The target was the putative mRNA interferase YoeB: MYTLYYTHDAKKDFKKIIKSNHKEICLQLLDLITQNPFQTPPPYKKLLGEHVGMYSRRINIQHRLFYEVDEKNKRIKILRMWNHYYDN

The starting nanobody, numbered sequentially along its chain, was: QWQLVESGGGLVQAGGSLRLSCTASGFSIAFHPMGWYRQTAGNEREWVAFILLAGGTKYADSVKGRFTISRDNAKNTVYLQMNSLKPEDTAVYYCAAHGGDEDSDSPDYIYWGQGTPVTVSS

Predicted starting complex, target first:
């Protein structure tokens, strides 16, 4: 099982999500990646270019969960979970 | 400061029940998977139960069907309901929070309470 680590931006995003209609989906995705960050289904994207090393999962049409995985130390860095701009 | 404070331990006869509580301060348990562990003298801490962010639960085989973990994020509190207690359940019970953030310095990203002792007499 992996351990989650939240950036400042991710904590701000999380506080917004807890108050939103997307809370349950986001919590389920966090629990899923905590157990296996590469679990499919549901699908994930491995980002390329300037975001290499980052993974993206869909929360809904508007929102994405972005994270990095440290397999050696069994840690997951949660980067963002509100916007989808890294998919641009 | 991040703190976890367990309560509800004590002496109980076999077949009895206890409810443990663990209240967090300095952080919100809504961000963290939470667990209960137990330890007897001279042994390593043993995992007992775990509750995920969305409410999924997992139990050690030795307690499955007898113990129930739950959380109340509004009270910042995690519970362990212990039913059908056995002398083998005698231990110090520890609450743990899993995960961290940029404001935490824990290298293991596991935060422990001080423990609450439970004694089950035959």
């Amino acid at each position: 099982m992996y351990t989650l680590y939240y950036t400042h931006d991710a904590k701000k995003d999380f506080k917004k999500i807890i108050k939103s209609n997307h809370k349950e989906i986001c919590l389920q995705l966090l629990d899923l990646i905590t157990q296996n960050p590469f679990q499919t289904p549901p699908p994930y994207k491995k980002l390329l270019g300037e975001h290499v090393g980052m993974y993206s999962r869909r929360i809904n049409i508007q929102h994405r969960l972005f994270y990095e995985v440290d397999e050696k130390n069994k840690r997951i860095k949660i980067l963002r979970m509100w916007n989808h701009y890294y998919d641009n | 400061q991040w703190q976890l404070v367990e309560s509800g331990g004590g002496l109980v006869q076999a077949g009895g029940s206890l409810r443990l509580s663990c209240t967090a301060s300095g952080f919100s348990i809504a961000f963290h998977p939470m667990g209960w562990y137990r330890q007897t003298a001279g042994n390593e801490r043993e995992w007992v139960a775990f509750i995920l962010l969305a409410g999924g639960t997992k139990y050690a085989d030795s307690v499955k069907g007898r113990f129930t973990i739950s959380r109340d994020n509004a009270k910042n509190t995690v519970y362990l309901q212990m039913n059908s207690l056995k002398p083998e359940d005698t231990a110090v019970y520890y609450c743990a929070a899993h995960g961290g953030d940029e404001d935490s310095d824990s290298p293991d990203y596991i935060y422990w309470g001080q423990g609450t002792p439970v004694t089950v007499s035959s």

Every structure and binding effect here was predicted by computation, and none was measured.

## Mutant 1: F31I+L53Y

The nanobody's F31, in CDR1, rested against target Y6, K11, F14 and I18, while its L53, in CDR2, met target L27, L30 and D31. F31I+L53Y: a worse predicted binder, so the start remained the current lead. The tyrosine reached further, hydrogen-bonding to target Y6, but the isoleucine kept only target F14. Either swap could have been responsible.

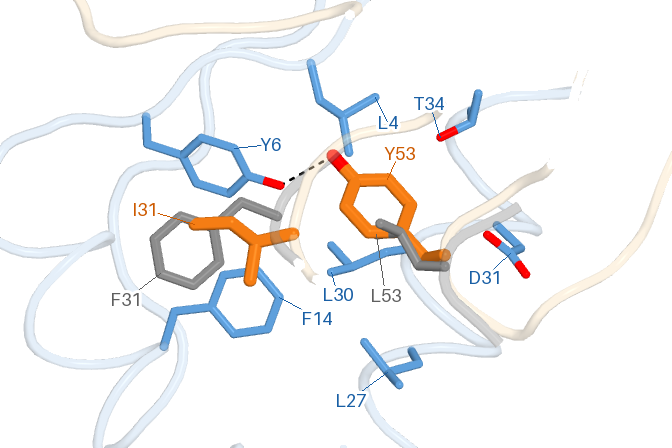
F31I+L53Y, with old side chains gray, new ones orange, and target residues, including Y6, F14 and L27, blue. In every panel, a dashed line is a polar contact in that particular model; a bond that most other predictions lack is treated as absent in the text.

## Mutant 2: D103Y

Over in CDR3, D103 only grazed target K11. The thing to know about D103Y is that it left the predicted interaction about the same. The tyrosine found no lasting partner, probably because this position lay at the interface's edge.

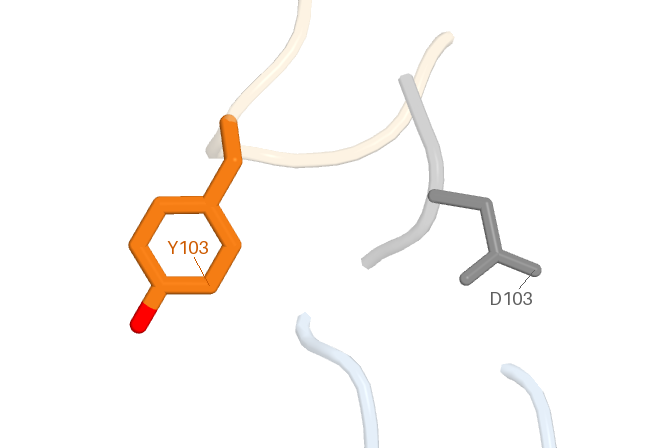
D103Y, with the old binder laid onto the new pose and no target residue close enough to draw.

## Mutant 3: L53F+A54N

In CDR2, L53 touched target L27, L30 and D31, and its neighbour A54 touched target L27 and Q28. Under L53F+A54N, the interaction was predicted to be strongly disfavoured. No reliable bound structure emerged, so crowding by the larger side chains was only a guess.

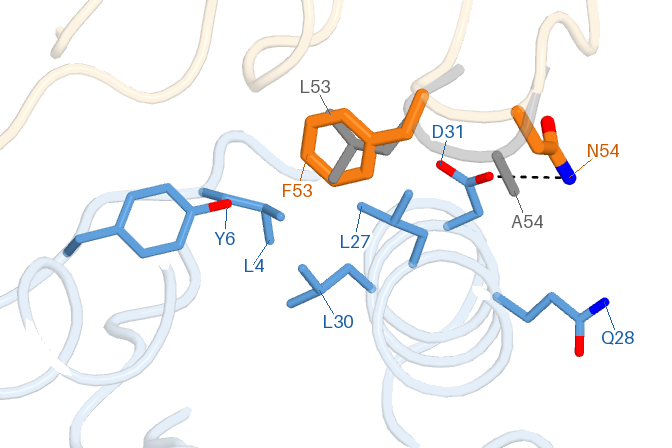
L53F+A54N beside target L27, Q28, L30 and D31.

## Mutant 4: A54H

Here only the binder's alanine against target L27 and Q28 changed. As a variant of the current lead, A54H was a weaker predicted binder. Histidine added a hydrogen bond to target E24, but binder F31 lost its packing against target Y6 and K11. Perhaps the extra bulk shifted the nanobody.

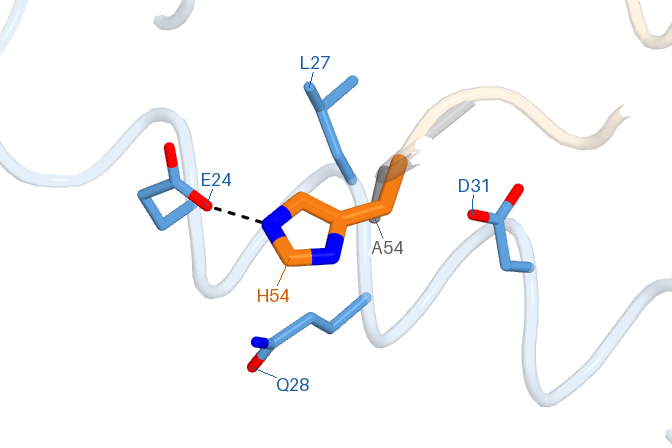
A54H beside target E24, L27, Q28 and D31.

## Mutant 5: D103S

Back to binder D103, which brushed target K11. Set against the current lead, D103S was about equal in predicted binding. Serine, like tyrosine, made no steady contact, again suggesting that this side chain contributed little.

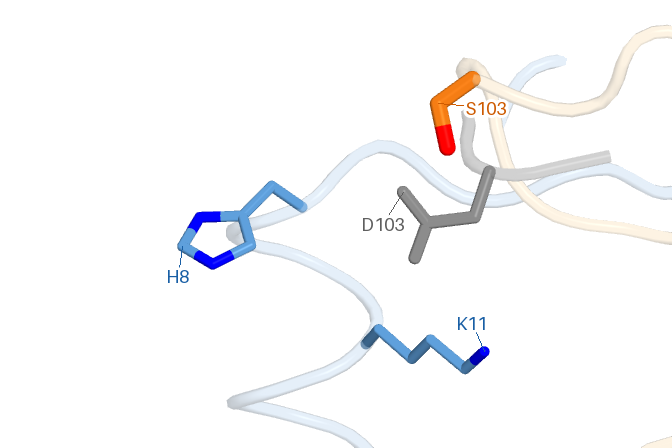
D103S near target H8 and K11.

## Mutant 6: Y109G

Y109, in CDR3, lay against target T3, Y5 and R75. Predicted binding after Y109G was better, and this mutant became the current lead. Glycine hardly reached target T3 and Y5, and binder P107 lost its backbone hydrogen bond to target R75. Those contacts didn't explain the gain, though a more flexible loop might have settled more easily.

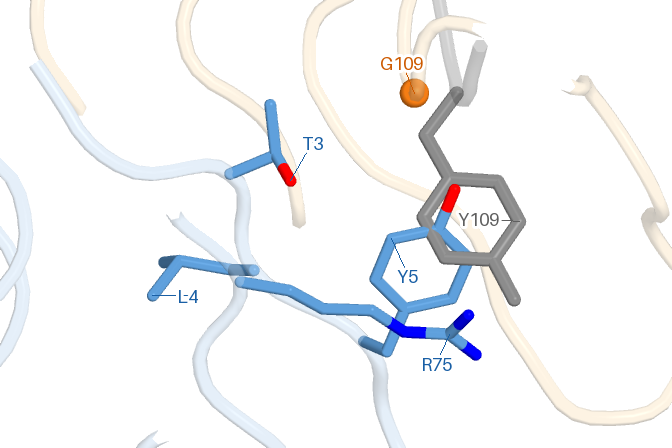
Y109G beside target T3, L4, Y5 and R75.

## Mutant 7: L52N

L52, in CDR2, leaned on target D31. L52N: no real change in predicted binding. Asparagine hydrogen-bonded to that aspartate, but binder A54 lost its packing and binder K58 its hydrogen bond to target Q35, possibly cancelling any benefit.

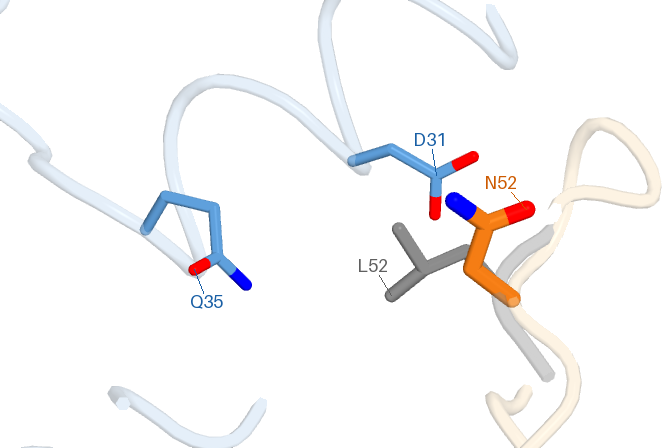
L52N beside target D31 and Q35.

## Mutant 8: G100P

G100, in CDR3, paired backbone to backbone with L4 and Y6 on a target strand. The thing to know about G100P is that it greatly weakened the modelled interaction. The pairing vanished, which made chemical sense: proline has no amide hydrogen to donate, and its ring restricts the backbone.

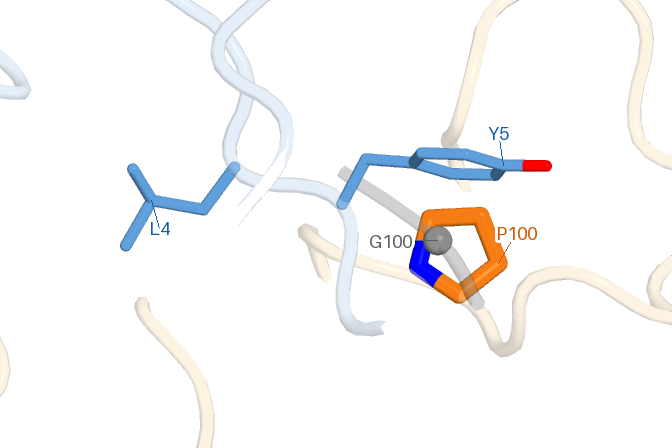
G100P beside target L4 and Y5.

## Mutant 9: F31M

In the current lead, binder F31 touched target Y6, K11 and F14. Under F31M, the interaction was predicted to be favoured, and the swap was carried forward. Methionine kept those partners, while binder A30 reached target F14 and binder D103 formed a salt bridge with target K11. A flexible hydrophobic chain may have fitted better than a rigid ring.

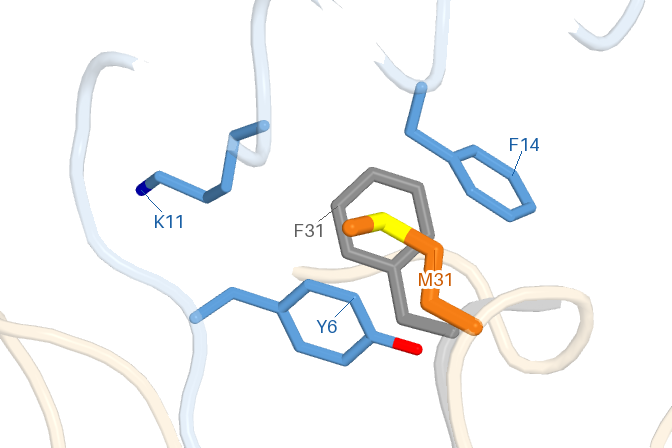
F31M beside target Y6, K11 and F14.

## Mutant 10: G99Q

G99, in CDR3, merely skimmed target T3, L4 and Y5. As a variant of the current lead, G99Q was a far weaker predicted binder. Glutamine made only glancing contact, and binder A30 left target F14, although other contacts appeared. That hardly explained so large a drop; perhaps the loop needed glycine's backbone freedom.

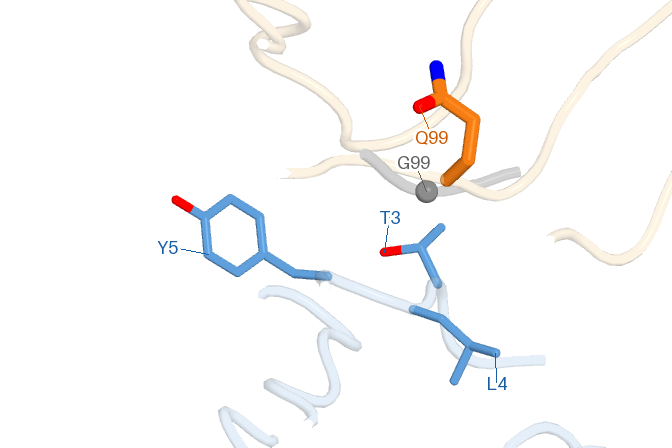
G99Q beside target T3, L4 and Y5.

## Mutant 11: L53S

Binder L53 nestled against L27 and L30 on a target helix. Set against the current lead, L53S proved far inferior in predicted binding. Serine kept the backbone hydrogen bond to target D31 but lost the leucines, suggesting that hydrophobic packing was what mattered.

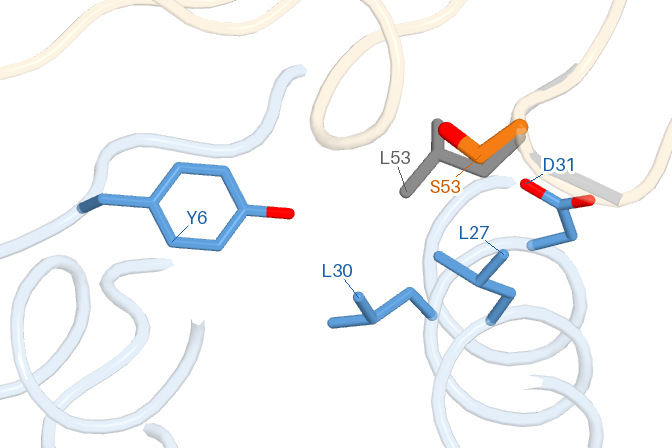
L53S beside target Y6, L27, L30 and D31.

## Mutant 12: H32Y+P33A

In CDR1, H32 touched target Y6, and P33 touched target L4. Computed binding after H32Y+P33A was better than that of the current lead, so both swaps stayed. Tyrosine still met target Y6, alanine had no steady partner, and binder H98 gained backbone pairing with target L4. That pairing may have helped, but neither swap could be credited alone.

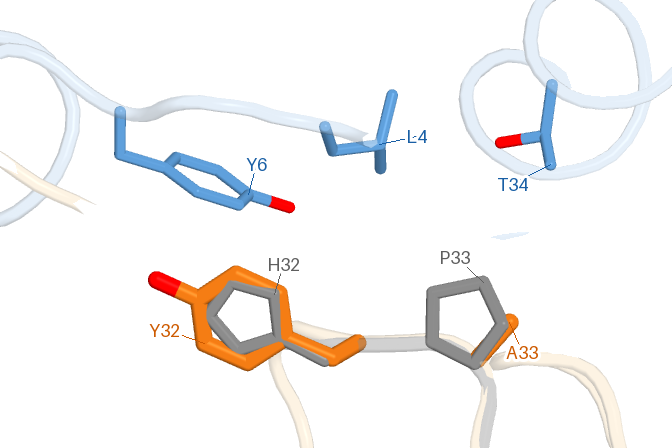
H32Y+P33A beside target L4, Y6 and T34.

## Mutant 13: E102D+D108G

In CDR3, E102 lay along target Y5, T7 and H8, while binder D108 had no lasting contact. E102D+D108G: essentially no change in predicted binding. The shorter aspartate kept a hydrogen bond to the backbone of target H8 and traded packing for a hydrogen bond to target Y5, perhaps an even exchange. The glycine found no partner.

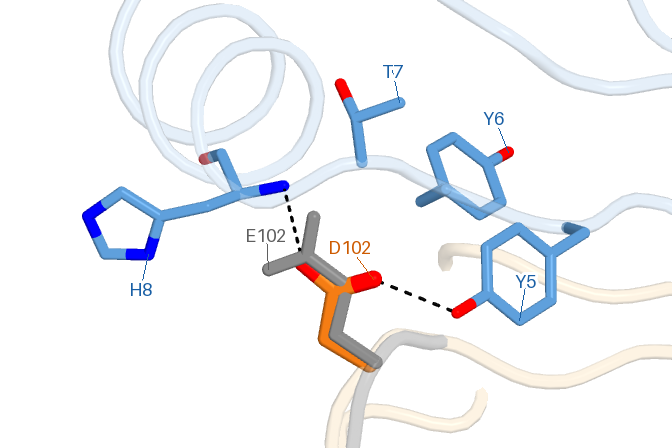
E102D beside target Y5, Y6, T7 and H8.

## Mutant 14: H98Y

H98, in CDR3, held target L4 through its backbone. The thing to know about H98Y is that it made little difference to the predicted interaction. Tyrosine added contact with target M1 and preserved the backbone bond, which probably mattered more than the choice of ring.

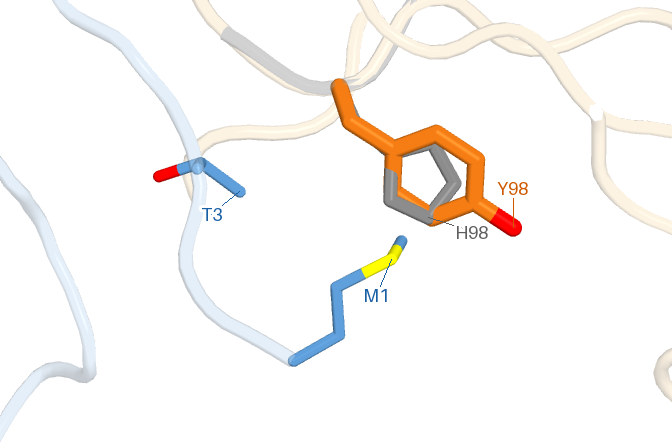
H98Y beside target M1 and T3.

## Mutant 15: L52Q

Binder L52 still rested on target D31. Under L52Q, the modelled interaction was essentially unaffected. Glutamine touched the same aspartate, suggesting that this spot did not need a hydrophobic side chain.

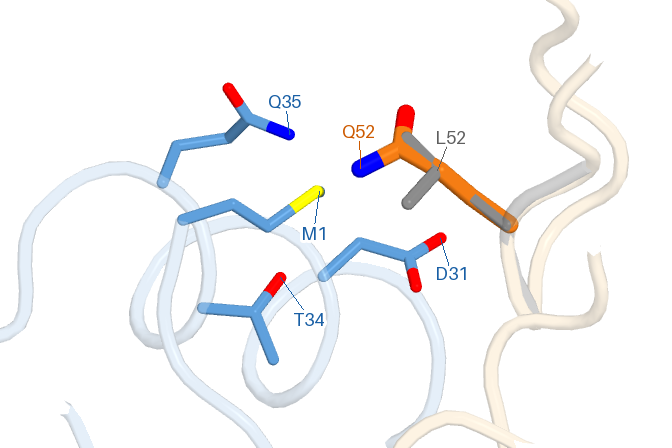
L52Q beside target M1, D31, T34 and Q35.

## Mutant 16: D101F

D101, in CDR3, touched target Y6 and formed a salt bridge with target K11. As a variant of the current lead, D101F was predicted to bind more weakly. The ring lay against target H8 and K11, but that lysine lost its salt bridges to binder positions 101 and 103, and binder E102 let go of target H8. Packing apparently could not replace the charge pairing.

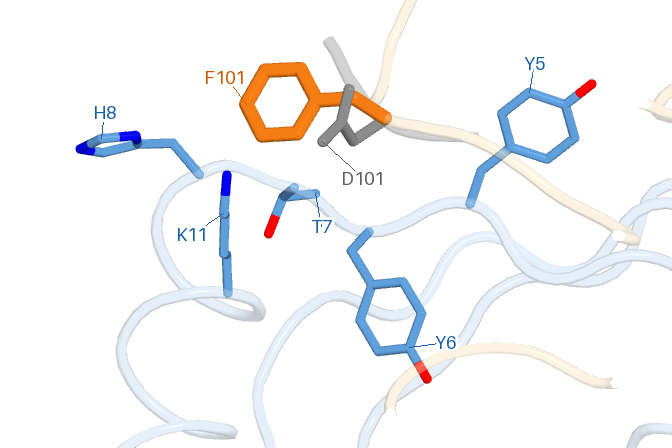
D101F beside target Y6, H8 and K11.

## Mutant 17: L52G

This swap removed the binder's leucine side chain beside target D31. Set against the current lead, L52G was about level in computed binding. Glycine scarcely reached the aspartate, but binder L53 now touched it and binder A54 regained target Q28, so the neighbours may have compensated.

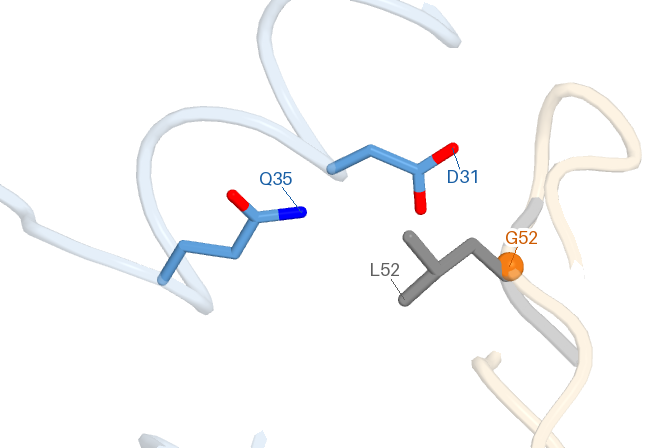
L52G beside target D31 and Q35.

## Mutant 18: G55Y

G55, in CDR2, made only faint contact with target D31. Predicted binding after G55Y was on par with that of the current lead. Tyrosine's contact was just as faint, presumably because its ring pointed away from the target.

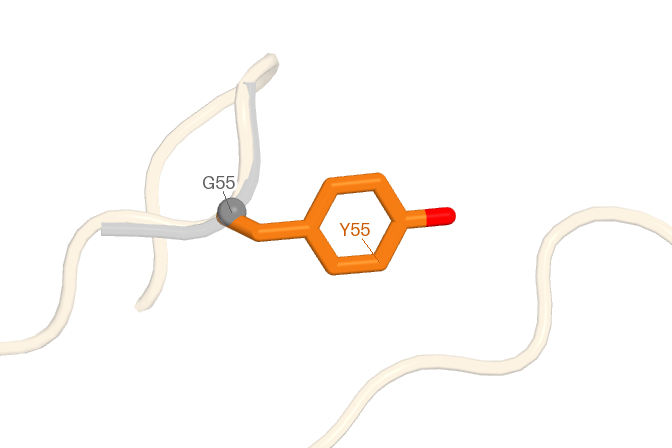
G55Y, with no target residue close enough to draw.

So the best design overall carried Y109G, F31M and H32Y+P33A. It had a confidently modelled interface and was predicted to bind far better than the start.

Its sequence was: QWQLVESGGGLVQAGGSLRLSCTASGFSIAMYAMGWYRQTAGNEREWVAFILLAGGTKYADSVKGRFTISRDNAKNTVYLQMNSLKPEDTAVYYCAAHGGDEDSDSPDGIYWGQGTPVTVSS

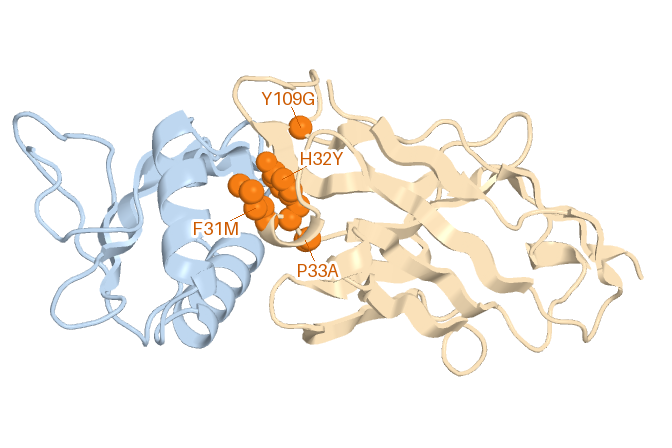
The final complex, with the target pale blue, the binder pale orange, and side chains that differ from the start as orange spheres.

What, then, did YoeB want from a binder? The predictions favoured a CDR3 whose backbone, at positions 98 and 100, paired with target L4 and Y6, with glycine at binder positions 99, 100 and 109. They favoured an acidic side chain at binder position 101 facing target K11, and in the final design binder D105 also paired with target R75. For hydrophobic contact, they preferred binder M31 against target Y6 and F14, Y32 with A33 alongside it in CDR1, and binder L53 against target L27 and L30, next to a small residue at 54.

Binder positions 52, 55, 98, 102, 103 and 108 tolerated the swaps tried. The things to avoid in the binder, by these predictions, were proline at 100, a long side chain at 99, a small polar one at 53, bulk at 54, and a hydrophobic ring in place of the charge at 101.